Minibinder variants against a nitrate reductase delta subunit

The target was the respiratory nitrate reductase delta subunit from Bacillaceae: MNNTDSQLTFQICSYLLNYPDQEFMDSLPEVLEEIGSIQSSETKQELQKYCEKAKKQSLSKLVTTYINTFDFGKKTNLYLTYMSNGEQRERGMELLFLKNFYKLHGFDVTDKELPDYLPIMLEFAGQVDEAAMKTIFERYLSNIEEVSKNLDSGKNLYGHIIKAILLELGKAGITNTRQRSEAL

The starting design was a 71-residue minibinder: QRIKFKRTPADDLMDELMADISVLYDLGEAAQKAGDTERTNAVDYAIGVLADQLLAAPIQRAKDRREQLNQ

Backbone model:
Amino acid sequence: MNNTDSQLTFQICSYLLNYPDQEFMDSLPEVLEEIGSIQSSETKQELQKYCEKAKKQSLSKLVTTYINTFDFGKKTNLYLTYMSNGEQRERGMELLFLKNFYKLHGFDVTDKELPDYLPIMLEFAGQVDEAAMKTIFERYLSNIEEVSKNLDSGKNLYGHIIKAILLELGKAGITNTRQRSEAL
Amino acid sequence: QRIKFKRTPADDLMDELMADISVLYDLGEAAQKAGDTERTNAVDYAIGVLADQLLAAPIQRAKDRREQLNQ
């Protein structure tokens, strides 16, 4: 089965946002080859920057950066509904919606992770058509933008991955329409 | 070979919370299909409560893992 350029990008981003281990470190040269297949120059360059920086780090240092960024960072949390100001019922409603939506599209999500975990959303997006992908990301675009706003890619290599995601969403027409209206 | 963090009580708590949430997903889906709005709202609330409790466990797990890396 051939992946679209967008599906490949989401699959790679999902992989790169997982908790790093030694197998992850050993895989980076192969992931760089897969990134080379991405046709969007800007998206490709961001993901290449991540991988080159990650390859230069020890596993211990990369794990420390991951933990400090995503486990301790309240504004950079990968559980996207956690960043919302909604009540507990509203968050539960969003989690149930995601679980049901994935199931509707034949995506079998493991019970070991919440469905608002961004790598899970990216894995889903890498396997489904554009309409299903848009339904998820139009709903959570603002949350992803908040994570990006709080990650300076010049200081935190994970900023490259979040920027690549946003570039791909922008190519699909998923943007903040209020900001676009004001720019007219 | 593969680096594996040793399991801690935080990992066990996360597993327990996820198991409870998994049951709630099934109950919530059933309530939605039945058009039972009161039960759907109750399940949504319970999921949200457990998901909030889950967030404390990743923080403790991160502390545990950072300590293991320093050993």
């Amino acid at each position: 089965m051939n992946n679209t350029d967008s599906q490949l990008t989401f699959q790679i981003c999902s992989y790169l946002l997982n908790y790093p281990d030694q197998e992850f470190m050993d895989s980076l040269p192969e992931v760089l080859e897969e990134i080379g297949s991405i046709q969007s120059s800007e998206t490709k360059q961001e993901l290449q920057k991540y991988c080159e920086k990650a390859k230069k780090q020890s596993l211990s240092k990369l794990v420390t950066t991951y933990i400090n960024t995503f486990d301790f960072g309240k504004k950079t949390n990968l559980y996207l509904t956690y960043m919302s100001n909604g009540e507990q019922r509203e968050r539960g409603m969003e989690l149930l919606f995601l679980k049901n939506f994935y199931k509707l599209h034949g995506f079998d999500v493991t019970d070991k992770e919440l469905p608002d975990y961004l790598p899970i959303m990216l894995e889903f997006a890498g396997q489904v058509d554009e309409a299903a992908m848009k339904t998820i990301f139009e709903r959570y675009l603002s949350n992803i933008e908040e994570v990006s706003k709080n990650l300076d890619s010049g200081k935190n290599l994970y900023g490259h991955i979040i920027k690549a995601i946003l570039l791909e969403l922008g190519k699909a027409g998923i943007t903040n329409t209020r900001q676009r209206s004001e720019a007219l | 070979q593969r680096i594996k963090f040793k399991r801690t009580p935080a990992d066990d708590l996360m597993d327990e919370l996820m198991a409870d949430i998994s049951v709630l997903y099934d109950l919530g889906e059933a309530a939605q299909k039945a058009g039972d709005t009161e039960r759907t709202n109750a399940v949504d609330y319970a999921i949200g409560v457990l998901a909030d409790q889950l967030l404390a466990a990743p923080i403790q797990r991160a502390k545990d893992r950072r300590e293991q890396l320093n050993q």

The site was mostly helical. The target's Gly92, Leu95, Leu96, Leu114 and Pro115 offered a nonpolar surface, bordered by Arg89, Arg91, Lys103 and a loop carrying Asp111 and Glu113. Both binder helices lay against this region, and the second continued past the target's Asp71, Phe72 and Ile67. Every statement about binding here comes from a computed assessment of the interface, and the structures too were predicted, not measured.

Each mutant was built on and compared with the reference, meaning the best design so far. Edits always name binder residues.

The first mutant, Ile47Phe, replaced a side chain in the second helix that rested on the target's Gly92 and Leu95. It ranked far lower than the start, and no reliable placement emerged. Glycine lets a neighboring helix approach closely, so there was probably too little room for a ring.

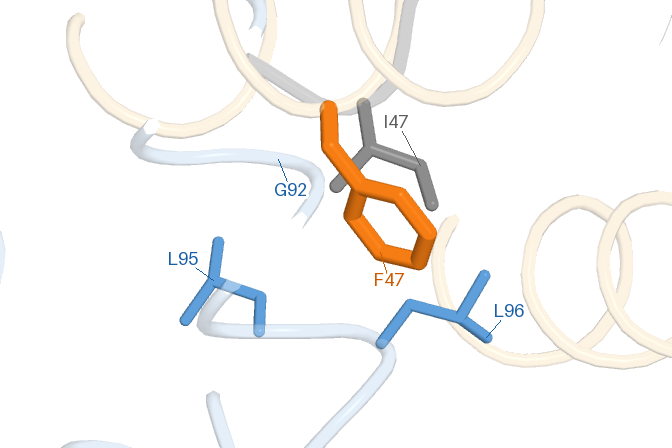
Ile47Phe is laid onto the earlier design's pose, with the old side chain gray, the new one orange, and target residues Gly92, Leu95 and Leu96 blue. Each close-up shows one of several predicted models, with close polar atoms joined by dashes; the description keeps to bonds found in a majority of the models.

In Gln32Trp + Leu69Phe, the old glutamine had grazed the target's Leu96 and Asn100, and the leucine had lain against its Val63. The pair underperformed in silico and gave no trustworthy binding geometry. Either larger side chain could have crowded the interface.

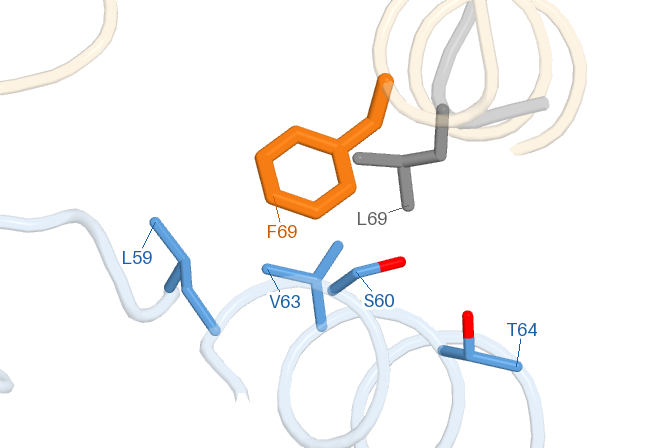
Leu69Phe is shown with target residues Leu59, Ser60, Val63 and Thr64.

Gly48His + Asp52His altered successive turns of the second helix. The glycine had brushed the target's Gln88 and Gly92, while the aspartate had hydrogen-bonded to Gln88 and formed a salt bridge with Arg91. The calculation strongly disfavored this mutant and left its position uncertain. Added bulk, a lost charge pair or both may have been responsible.

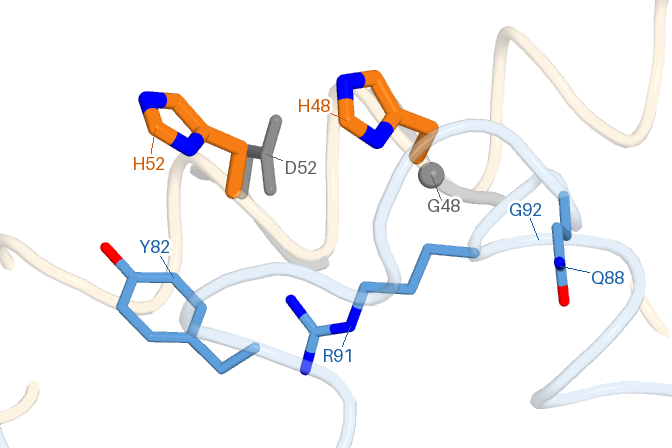
Gly48His + Asp52His appears beside target residues Tyr82, Gln88, Arg91 and Gly92.

Tyr25Phe removed the hydroxyl from a ring in the first helix that sat against the target's Leu95, Leu96, Lys99 and Pro115. It outperformed the start in silico and became the reference. Phenylalanine kept the same partners, so the contacts alone did not explain the gain. Plausibly, this largely nonpolar patch offered the hydroxyl little in return for the water it had to shed.

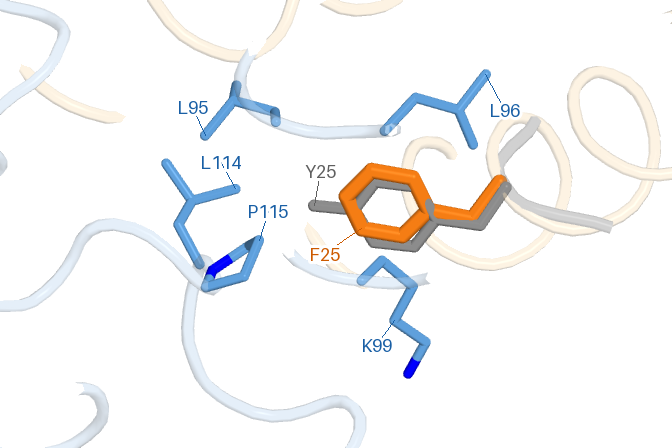
Tyr25Phe is shown among target residues Leu95, Leu96, Lys99, Leu114 and Pro115.

Phe25His + Ala62Glu changed that ring again, along with an alanine nestled against the target's Ile67, Asp71 and Phe72. The mutant ranked far lower, with no dependable model of the complex. Histidine may have been too polar for the leucine patch, and glutamate may have been crowded or repelled by the target's Asp71.

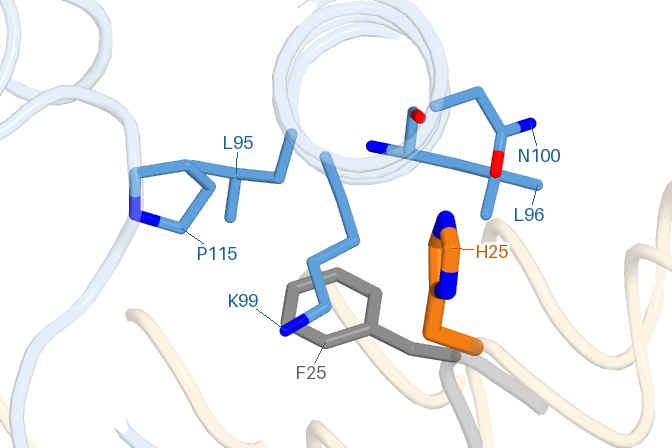
Phe25His is laid onto the earlier design's pose near target residues Leu95, Leu96, Lys99, Asn100 and Pro115.

Ser22Asn + Asp44Val replaced a serine that, in the reference, only skimmed the target's Asp111, and an aspartate lying on its Gly92 and Met93. The calculation favored the pair, and both edits joined Phe25 in the reference. The binder's Asn22 pressed against the target's Asp111 and hydrogen-bonded to its backbone, while Val44 met target residues Arg89, Gly92, Met93 and Leu96. The new hydrogen bond and the removal of a charge from a nonpolar surface could each have helped, but neither edit was tested alone.

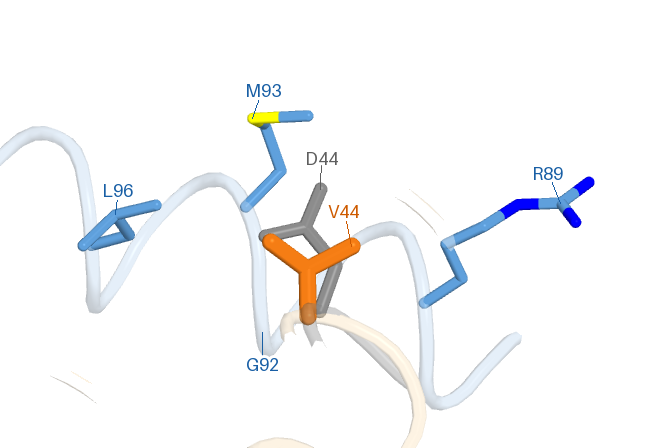
Asp44Val is shown with target residues Arg89, Gly92, Met93 and Leu96.

Gln1Asn + Arg65Met involved a terminal glutamine in faint contact with the target's Gln22 and an arginine resting on its Tyr19. The ranking was essentially unchanged. Asn1 had no lasting partner, Met65 kept the tyrosine contact, and the binder's Arg2 gained contact with the target's Gln22 and a salt bridge to its Asp26. Extra contacts from a loop thus did not guarantee a predicted gain.

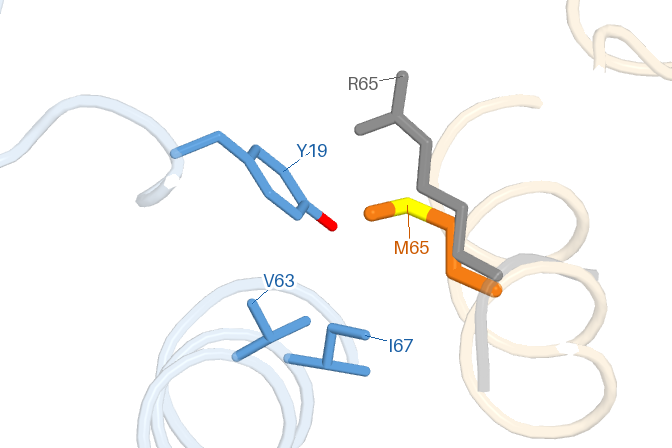
Arg65Met appears with target residues Tyr19, Val63 and Ile67.

Phe25Trp + Ile47Leu enlarged the ring on the leucine patch and reshaped the side chain over the target's Gly92 and Leu95. This combination underperformed in silico. Tryptophan retained the ring's partners, but leucine only grazed the target's Gly92, Leu95 and Leu96, and the binder's Tyr45 lost its packing against the target's Arg89. Both replacements were hydrophobic, which suggests that shape mattered too.

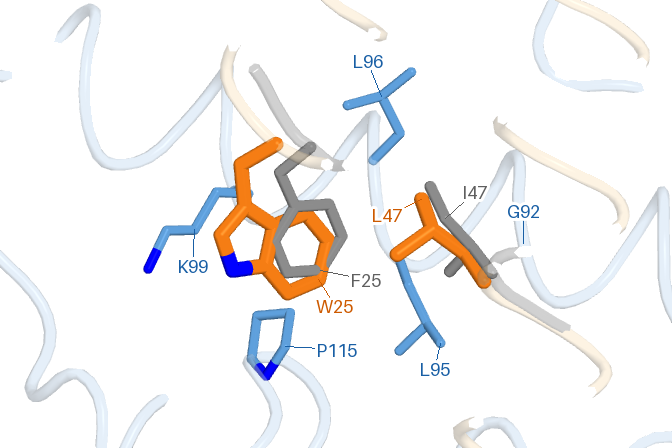
Phe25Trp + Ile47Leu is shown with target residues Gly92, Leu95, Leu96, Lys99 and Pro115.

Arg2Asn + Tyr45Glu replaced an arginine without a regular partner and a tyrosine lying along the target's Gln88 and Arg89. It ranked about level with the reference. Asn2 brushed the target's Gln22, and Glu45 formed a salt bridge with its Arg89, perhaps compensating for the lost ring.

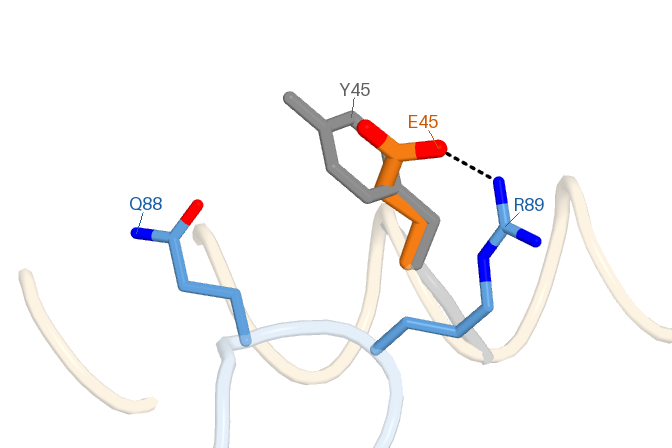
Tyr45Glu appears beside target residues Gln88 and Arg89.

In Glu29His + Ile47Gln, the glutamate had formed a salt bridge with the target's Lys103, and the isoleucine had covered its Gly92 and Leu95. The mutant was disfavored by the calculation. His29 hydrogen-bonded to the target's Asn100 instead, and Gln47 kept only the glycine contact. Losing either the charge pair or the nonpolar packing could account for the decline.

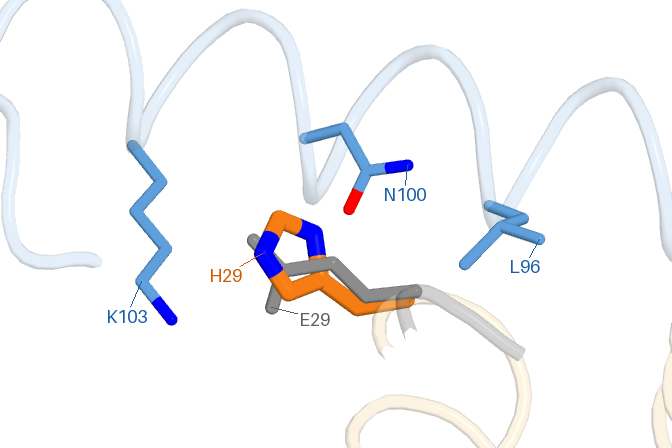
Glu29His is shown with target residues Leu96, Asn100 and Lys103.

Ala62Leu enlarged the small residue facing the target's Ile67, Asp71 and Phe72. It ranked lower. Leucine contacted the target's Tyr19, Tyr66 and Ile67, while the binder's Ile59 and Arg66 both left Phe72 for other partners. The extra bulk seems to have shifted this end of the helix, consistent with the earlier mutant carrying glutamate here.

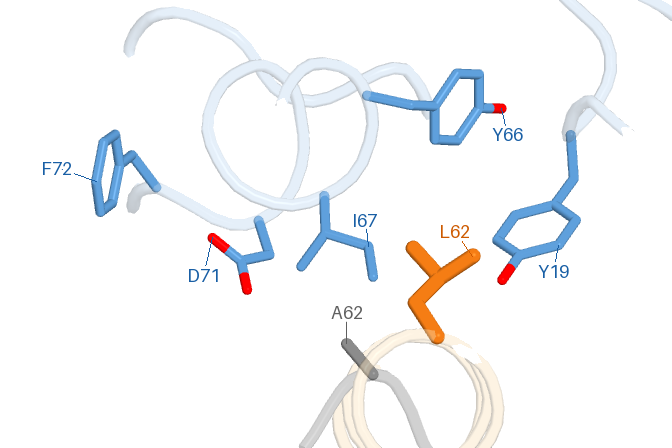
Ala62Leu appears among target residues Tyr19, Tyr66, Ile67, Asp71 and Phe72.

Gln1Ser + Tyr45Lys revisited the glutamine near the target's Gln22 and the tyrosine on its Gln88 and Arg89. The calculation showed no real preference, and both new residues kept the old contacts. With a ring and either charge accepted, binder position 45 appeared permissive.

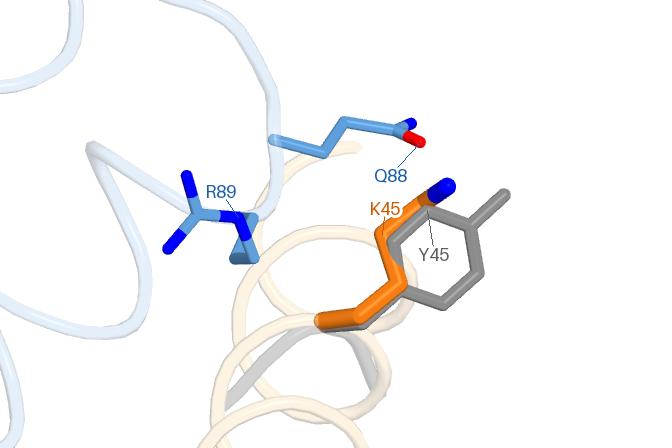
Tyr45Lys is shown beside target residues Gln88 and Arg89.

Met18Asn + Phe25Trp changed two residues of the first helix, a methionine spanning the target's Lys112, Glu113 and Leu114 and the ring on the leucine patch. The pair ranked lower. Tryptophan again kept the ring's partners, but Asn18 reached only Lys112, and the binder's Ile21 and Ala62 lost contact with the target's Leu114 and Ile67, respectively. The shorter, polar asparagine probably covered the loop less well, although tryptophan, now present in two disfavored mutants, may have contributed.

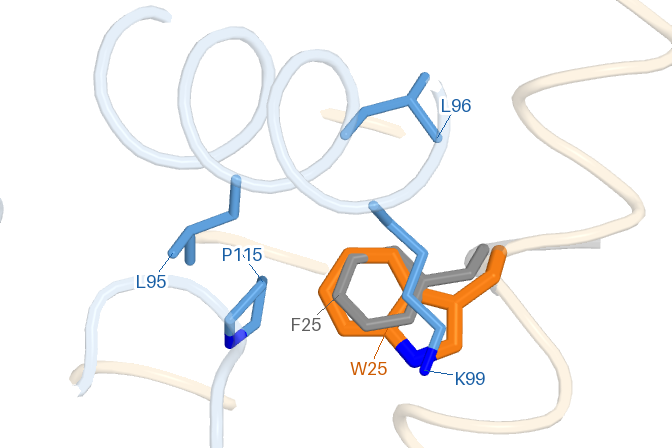
Phe25Trp appears with target residues Leu95, Leu96, Lys99 and Pro115.

In Gln32Glu + Leu55Asp, the glutamine had touched the target's Leu96 and hydrogen-bonded to its Asn100, while the leucine had leaned on its Tyr79 and Tyr82. The mutant roughly matched the reference in silico. Glu32 preserved both interactions, and Asp55 traded the Tyr79 contact for a salt bridge with the target's Arg91, possibly an even exchange.

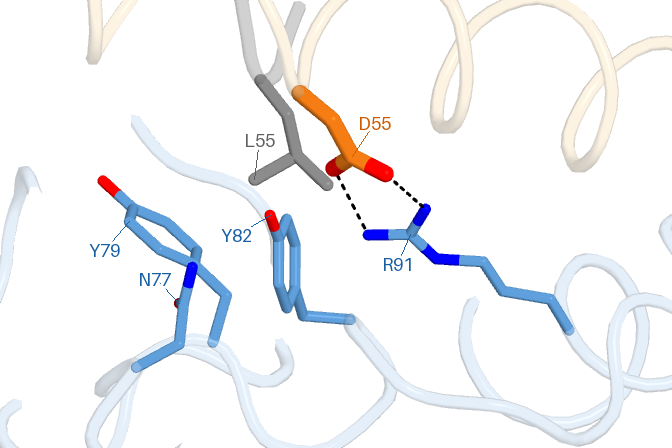
Leu55Asp is shown with target residues Asn77, Tyr79, Tyr82 and Arg91.

Arg66Val shortened a side chain near the end of the second helix that had rested on the target's Phe72. The ranking hardly moved. Valine met the target's Ile67 instead, and the binder's Leu55 lost touch with the target's Tyr79. The arginine's charge and length seemed dispensable.

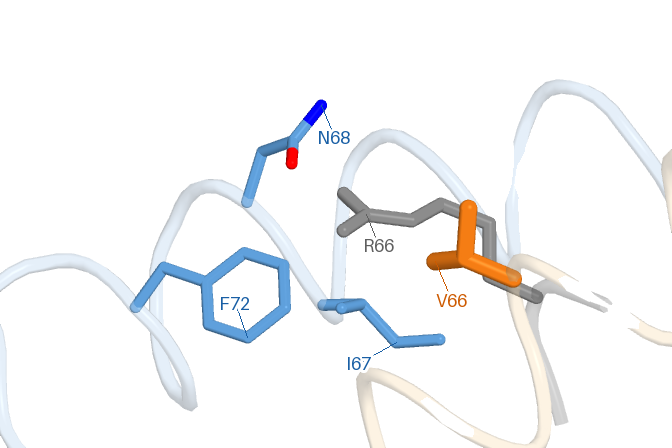
Arg66Val appears beside target residues Ile67, Asn68 and Phe72.

Gln1Asn, now on its own, trimmed the terminal residue that skimmed the target's Gln22. It was neither favored nor disfavored by the calculation. Asparagine made only glancing contact with the target's Gln22 and Leu59, as might be expected of a loosely held chain end.

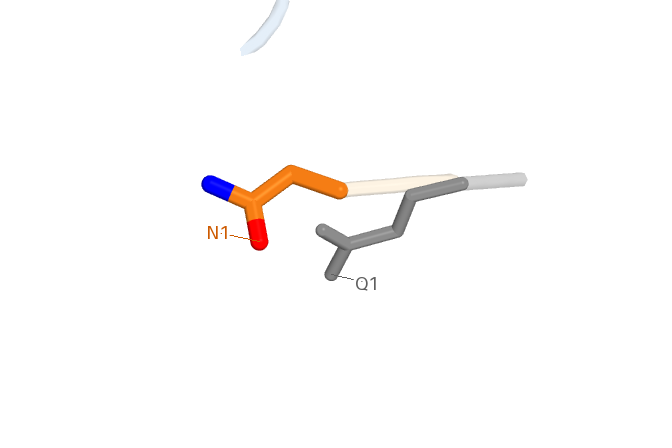
Gln1Asn is shown with the old binder laid onto the new pose and no target residue near enough to draw.

Gln1Asn + Pro58Arg combined that terminal edit with the replacement of a proline in the second helix that had only brushed the target's Asp71. The mutant ranked far higher and became the reference. Arg58 formed salt bridges with the target's Asp71 and Glu113, hydrogen-bonded to its Tyr66 and Tyr79, and lay against Tyr79. Since Gln1Asn alone had made little difference, the arginine most likely supplied the gain. Its long, positive side chain reached acidic groups that proline could not pair with, and removing proline may also have steadied the helix.

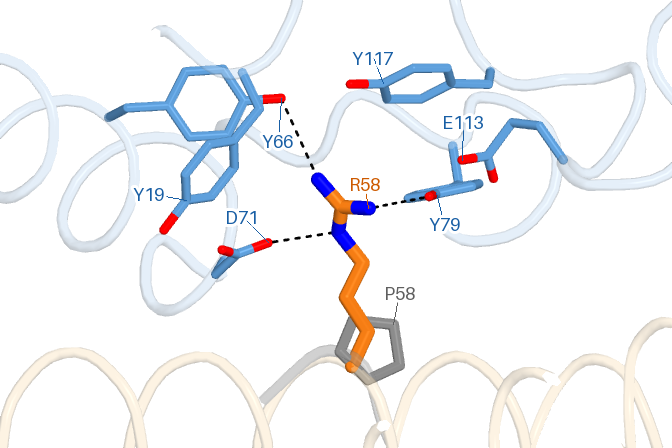
Pro58Arg is shown among target residues Tyr19, Tyr66, Asp71, Tyr79, Glu113 and Tyr117.

This mutant was the best overall, ranking far higher than the start with a confidently predicted interface. It carried Gln1Asn + Ser22Asn + Tyr25Phe + Asp44Val + Pro58Arg: NRIKFKRTPADDLMDELMADINVLFDLGEAAQKAGDTERTNAVVYAIGVLADQLLAARIQRAKDRREQLNQ

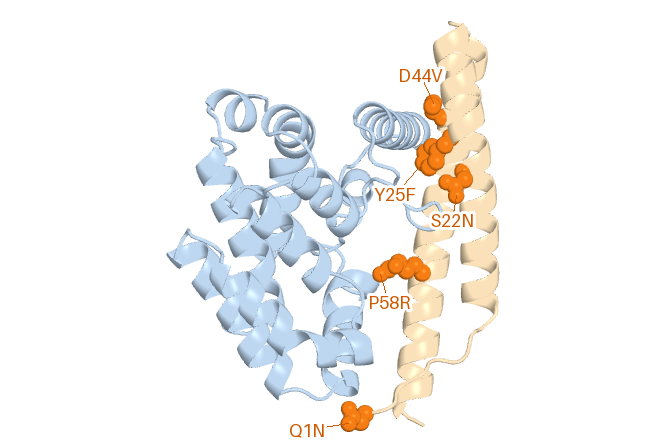
The final complex is shown with the target pale blue, the binder pale orange, and the side chains that differ from the start as orange spheres.

For this target, the predictions favored a closely fitted nonpolar center. The binder's Phe25 lay on the target's Leu95, Leu96 and Pro115, its Val44 and Ile47 covered the surface around the target's Gly92, and its Met18 and Ile21 met the target's Leu114. Around that center they favored matched polar groups, above all an arginine at binder position 58 reaching the target's Asp71 and Glu113. The best design also paired binder residues Asn22, Glu29 and Asp52 with the target's Asp111 backbone, Lys103 and Arg91, respectively, though none of those three was edited alone. Binder positions 1, 2, 45, 55, 65 and 66 tolerated the replacements tried.

The clearest things to avoid, by these predictions, were an aromatic ring at binder position 47, added bulk at 62 and a hydroxyl on the ring at 25. Paired edits suggested, less firmly, avoiding tryptophan or histidine at 25, short polar residues at 18, departures from isoleucine at 47, and rings at 32, 48 or 69.